Biochemist: The target is a carrier domain-containing protein from Nitrospira sp.

Target sequence: MVNNAIEERVREIILERVPKSRKEGLGSTDQLLSGGLLDSLGILDVVTILEQTFDLTVDDEELVPENFESIESISAFIHKKRGAAESGPSKDV

Starting binder: MTREELLRELREIERELERENPDAGDHLREIIDEVEEGADIEEVIRDLEFLRRRAIFEGLPQADRLKEIIRRLEASN

This is the structural model for those sequences.
Amino acid sequence: MVNNAIEERVREIILERVPKSRKEGLGSTDQLLSGGLLDSLGILDVVTILEQTFDLTVDDEELVPENFESIESISAFIHKKRGAAESGPSKDV
Amino acid sequence: MTREELLRELREIERELERENPDAGDHLREIIDEVEEGADIEEVIRDLEFLRRRAIFEGLPQADRLKEIIRRLEASN
């Protein structure tokens, strides 16, 4: 629920890269790499797109399979990287 | 770093990769060909950076050597 907009975007990105026959049953917890949906090169392509789409940088220490294992894992990672960005002060009237 | 020094180091790494991860080795060979044909330094850096991240994700020790090469290329800008 908290990550609905992020998850929807992540899902779109992943669906464009998995085999067409696998798109119709793809769950948010399905294992992308270990489940054979993507290979390492495919995951790295996704990382590049995520950086551009969400305007973030994935650090070397974060390039681990656990962060990109599923749509849910990716969504949680992005949410954490973006943080609670909203505390912008009101301007004077 | 000179172009010839870069090629020498990349060829050493490519030979190691061909034994351990041939797909990554083929990837590096393509980058070596681009360097030999005079590709822009910025394009070479970008391609090496992608390969370096691949090496990190796949657990290949050559990631450290690629990182050093990229740093030297950026410094000789």

Structural biologist: Every structure and binding outcome here is predicted from modelled complexes, not measured.

Biochemist: What does E42L+L51F do? Both binder residues sit in helix 3, without lasting target contact.

Structural biologist: Predicted affinity rises, making this the template. Neither replacement engages the target, so the contacts offer no explanation.

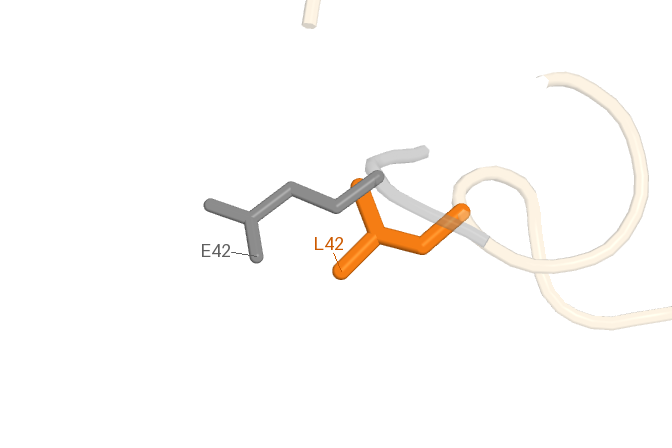
E42L, with no target residue near enough to draw; close-ups show old side chains gray, new ones orange and target residues blue. Only one of the repeated predictions is pictured each time, with dashes for its possible hydrogen bonds; a bond that most other predictions lack is treated as absent in the text.

Biochemist: And A24V+G38R? Ala24 in helix 2 and Gly38 in a loop also make no regular contact.

Structural biologist: Again predicted affinity rises, and both changes are kept. The new residues stay off the target, but binder Arg54 gains a hydrogen bond to target Ser40, perhaps through a subtle repositioning.

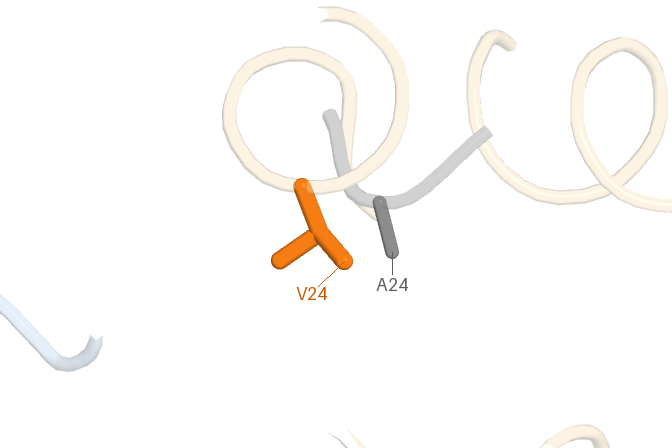
A24V, with no target residue close enough to show.

Biochemist: What about F50V+R54Q+I56W, in helix 3? Phe50 lies against the target's Leu41, Leu44 and Asp45, Arg54 meets its Ser40 and Leu41, and Ile56 its Asp60 and Leu63.

Structural biologist: Predicted affinity falls sharply. Val50 only grazes Leu41, and Gln54 keeps the Ser40 hydrogen bond but loses Leu41. Trp56 retains both neighbours and hydrogen-bonds to Asp60's backbone. Lost cover over the leucines may outweigh that gain.

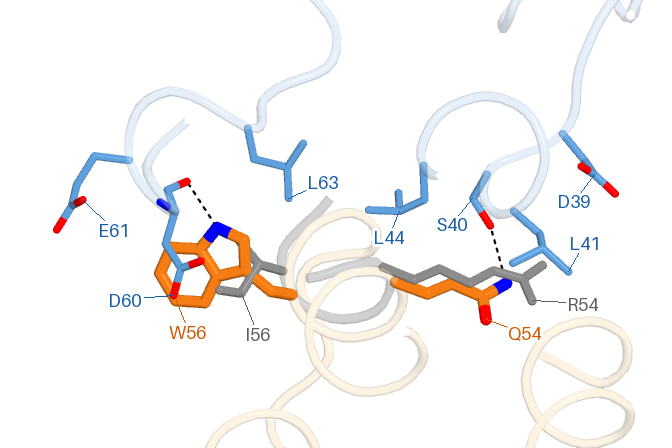
R54Q and I56W beside target Ser40, Leu41, Asp60 and Leu63.

Biochemist: How does R52K+F57L fare? In helix 3, Arg52 forms a salt bridge with target Asp60, while Phe57 nestles among the target's Leu33, Ser40, Ile43, Leu44, Val64 and Pro65.

Structural biologist: Here predicted affinity falls. Lys52 preserves the bridge, but Leu57 misses Leu33 and Val64, and binder Arg54 loses its hydrogen bond. Leucine probably underfills this largely hydrophobic pocket.

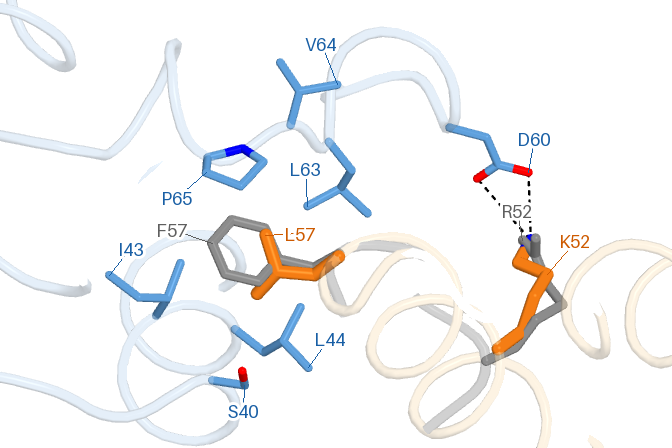
F57L and R52K with target Ile43, Leu44, Asp60 and Val64.

Biochemist: Take R53M+I56W. Arg53, also in helix 3, pairs with target Glu51, hydrogen-bonds to the target's Val58 backbone and shares its Leu63 with Ile56.

Structural biologist: Predicted affinity falls steeply, and the binder has no reliable placement. Methionine cannot supply arginine's charge or hydrogen bonds, a plausible cause, though Trp56 may contribute.

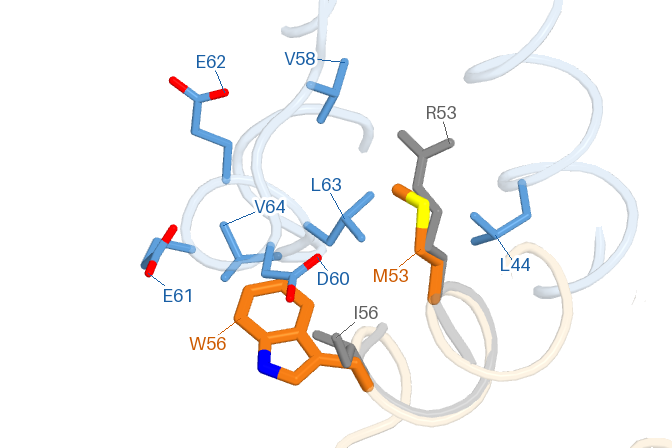
R53M and I56W overlaid on the template's pose, near target Val58, Asp60 and Leu63.

Biochemist: And R52A+F57I, changing the Asp60 partner and the pocket residue?

Structural biologist: There is a large fall in predicted affinity. Ala52 makes no bridge, and Ile57 reaches only the target's Ser40, Ile43 and Leu44. Both losses could matter.

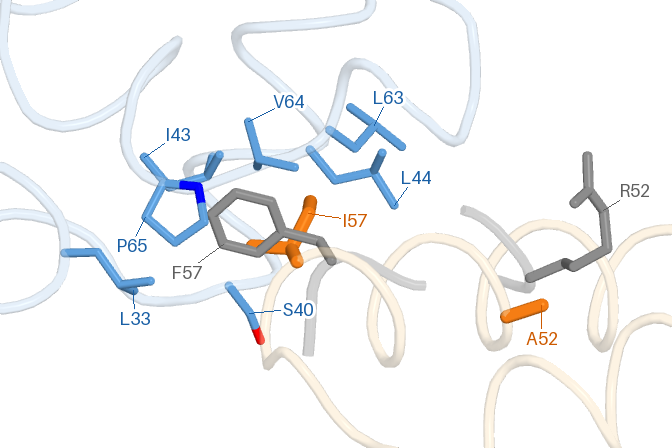
F57I and R52A with target Leu33, Ile43, Leu44 and Val64.

Biochemist: What about F50E+F57W, replacing the rings on target Leu41 and in the pocket?

Structural biologist: Predicted affinity falls a long way. Trp57 keeps the pocket contacts and adds target Leu63 and Phe68, but Glu50 disengages, and binder Arg54 and Glu58 lose interactions with Ser40. A carboxylate likely suits neither the leucines nor target Asp45, though tryptophan's bulk could also disturb the fit.

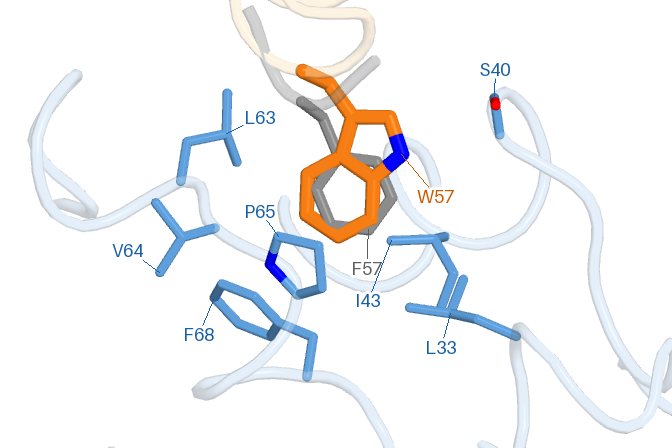
F57W among target Leu33, Ile43, Leu63 and Phe68.

Biochemist: How about R52Y+R53D, at the arginines paired with target Asp60 and Glu51?

Structural biologist: Predicted affinity falls heavily, with no dependable binding arrangement. Neither replacement can form those salt bridges, and Asp53 would presumably be repelled by this acidic patch.

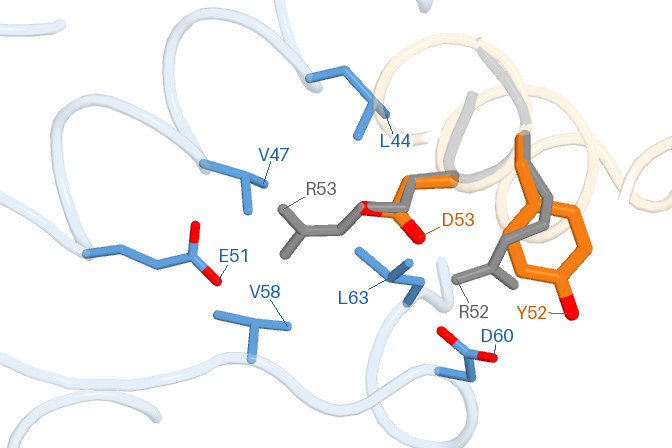
R53D and R52Y laid onto the template's pose, near target Glu51, Val58 and Asp60.

Biochemist: And H27F+I56V? His27 in helix 2 brushes target Leu41, and Ile56 rests against the target's Asp60 and Leu63.

Structural biologist: The fall in predicted affinity is large. Both replacements keep those contacts, although binder Arg54 slips off Leu41. The contacts hardly explain so big an effect.

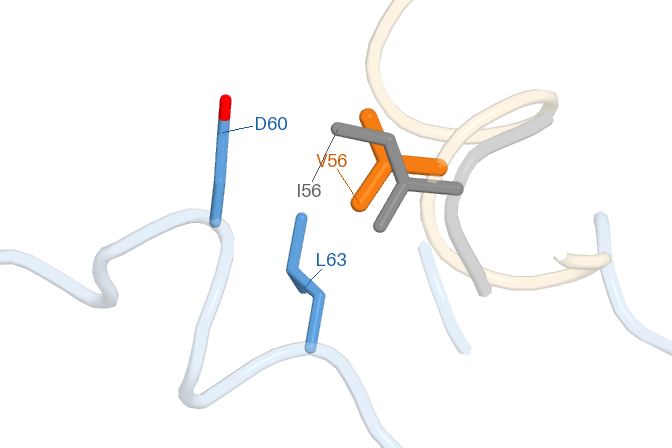
I56V beside target Asp60 and Leu63.

Biochemist: What happens with R52Q+F57Y, again at the Asp60 bridge and the pocket?

Structural biologist: Predicted affinity falls. Gln52 loses the bridge, though binder Lys67 forms one with Asp60. Tyr57 gains target Phe68 but gives up Leu33 and Ser40, perhaps shifting to accommodate its hydroxyl.

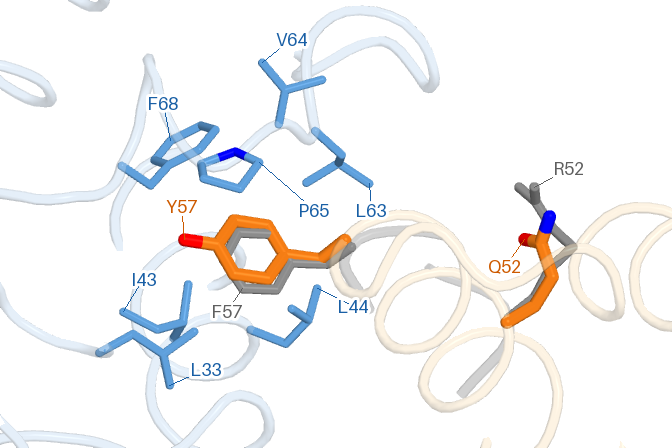
F57Y and R52Q with target Leu33, Ile43, Val64 and Phe68.

Biochemist: Consider F50P+R53A+E58I. Phe50 covers the target's leucines, Arg53 holds its Glu51 and Val58, and Glu58 in helix 3 hydrogen-bonds to its Ser40.

Structural biologist: This variant's predicted affinity falls markedly. Pro50 loses contact, Ala53 touches only target Leu44, and Ile58 merely skims Ser40. Proline may also distort the helix, but these effects cannot be separated.

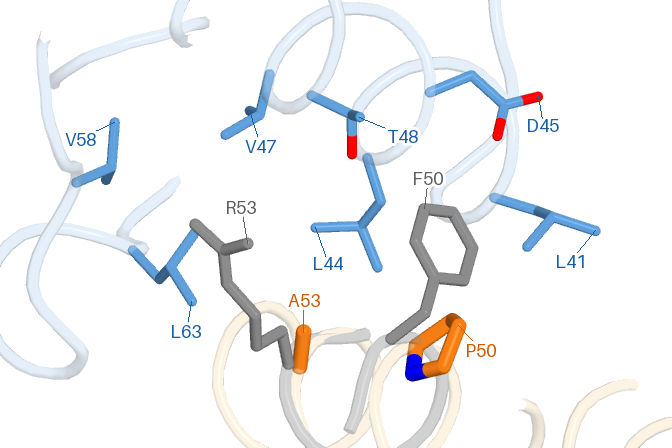
R53A and F50P near target Leu41, Leu44, Val58 and Leu63.

Biochemist: And D47M+E58R+P61K? Glu58 bonds to target Ser40, while Asp47 in helix 3 and Pro61 in helix 4 have no persistent partner on the target.

Structural biologist: Predicted affinity rises, and this becomes the template. Arg58 maintains the Ser40 hydrogen bond, while Met47 and Lys61 stay clear. Together the changes make the binder more positive, which may suit this acidic target surface.

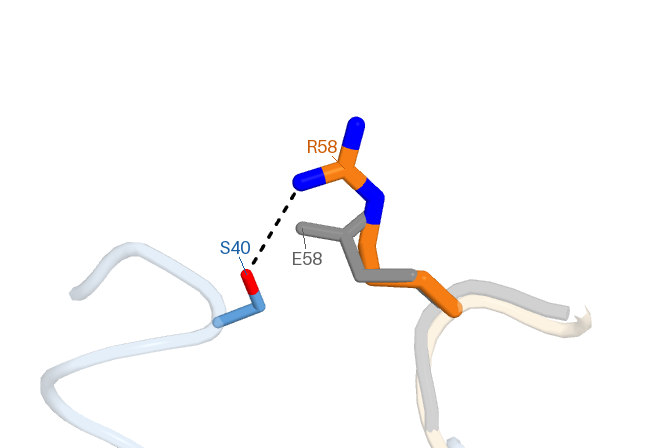
E58R beside target Ser40.

Biochemist: What of R54H+F57I? Arg54 now hydrogen-bonds to target Ser40 and lies along its Leu41 and Leu44, and Phe57 occupies the pocket.

Structural biologist: Predicted affinity falls substantially. His54 keeps the hydrogen bond but loses Leu44, and Ile57 meets only the target's Ile43, Leu63 and Pro65. Both seem too short to reproduce the earlier packing.

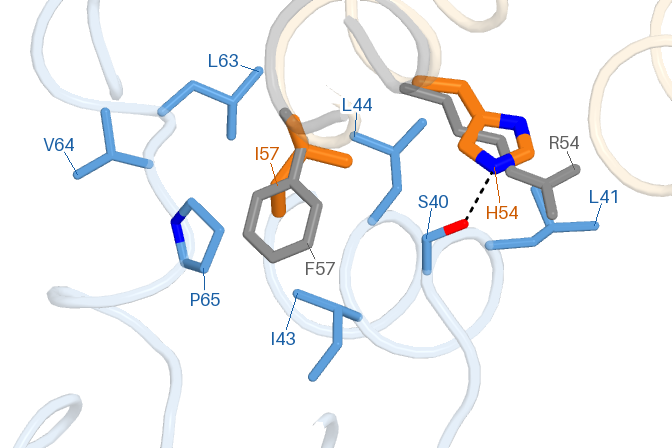
F57I and R54H with target Ser40, Leu41, Ile43 and Leu44.

Biochemist: And R54V+F57A, at those same Ser40 and pocket positions?

Structural biologist: Down goes predicted affinity, by a wide margin, and the binder's position becomes uncertain. Valine's side chain cannot hydrogen-bond, and alanine would probably leave the pocket nearly empty.

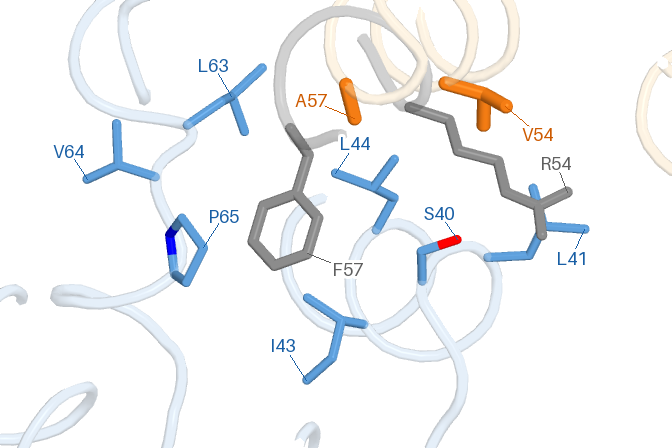
F57A and R54V near target Ser40, Leu41, Ile43 and Leu44.

Biochemist: How does L42A+F50K+F57R do? Leu42 is off the interface, while the phenylalanines cover target Leu41 and fill the pocket.

Structural biologist: Predicted affinity falls severely, and no convincing complex emerges. Charges on these hydrophobic sites are likely costly, even when positive.

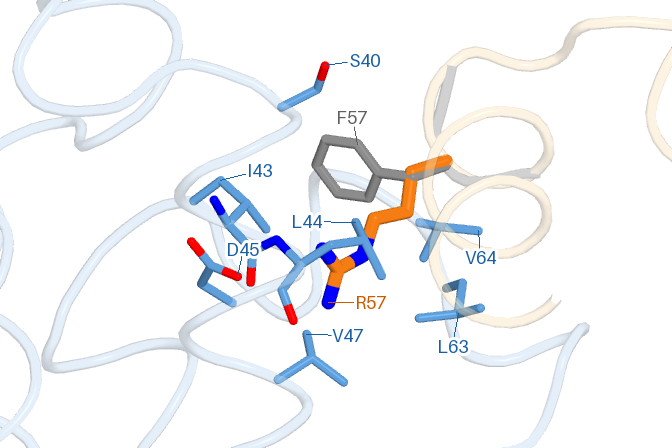
F57R superimposed on the template's pose, near target Ile43, Leu44 and Val64.

Biochemist: And D23Y+F57I? Asp23 in helix 2 lightly touches target Ser40, beside Phe57's pocket.

Structural biologist: It brings a steep fall in predicted affinity. Tyr23 loses contact, Ile57 touches just the target's Leu44 and Leu63, and binder Arg58 loses its hydrogen bond. Every Ile57 variant fares poorly, suggesting that this short, branched side chain fits badly, although it never appears alone.

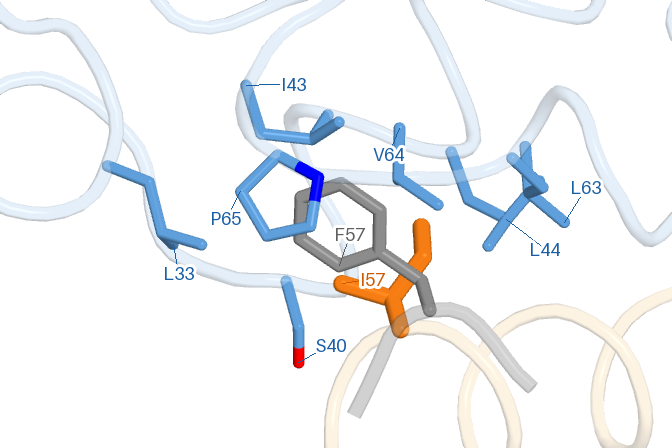
F57I among target Leu33, Ile43, Leu44 and Leu63.

Biochemist: Which design comes out best overall?

Structural biologist: The one carrying E42L+L51F, A24V+G38R and D47M+E58R+P61K. Its interface is confidently modelled, and its predicted affinity is far above the starting design's.

Final binder: MTREELLRELREIERELERENPDVGDHLREIIDEVEERADILEVIRMLEFFRRRAIFRGLKQADRLKEIIRRLEASN

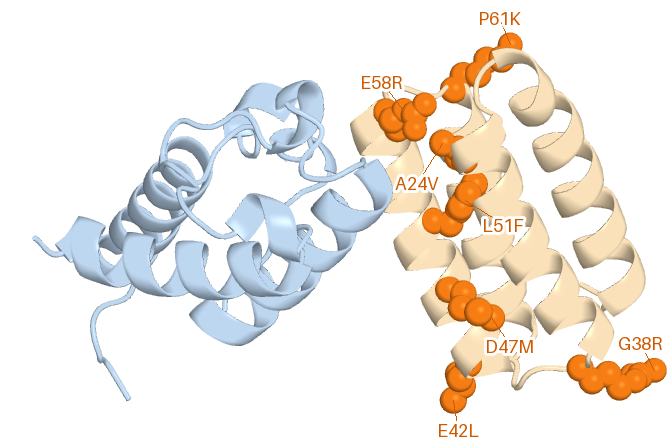
The final complex, with the target pale blue, the binder pale orange and side chains that differ from the start as orange spheres.

Biochemist: So what does this target want from a binder?

Structural biologist: The predictions favor an interface carried by helix 3, with a hydrophobic centre and a positive rim. That means Phe57 in the pocket around the target's Leu33, Ile43, Leu44 and Val64, Phe50 over its Leu41 and Leu44, and Ile56 against its Leu63. Around these, binder Arg52 pairs with target Asp60, and Arg53 with target Glu51 and the Val58 backbone. Binder Arg54 and Arg58 hydrogen-bond to target Ser40, with Arg54 also long enough to lie along the leucines.

Since changes always come in groups, individual preferences are inferred. Still, the predictions argue against shrinking or charging either phenylalanine, removing the positive charges at 52 and 53, or shortening residue 54. The gains come from variants that leave this core intact and mostly change residues outside the interface.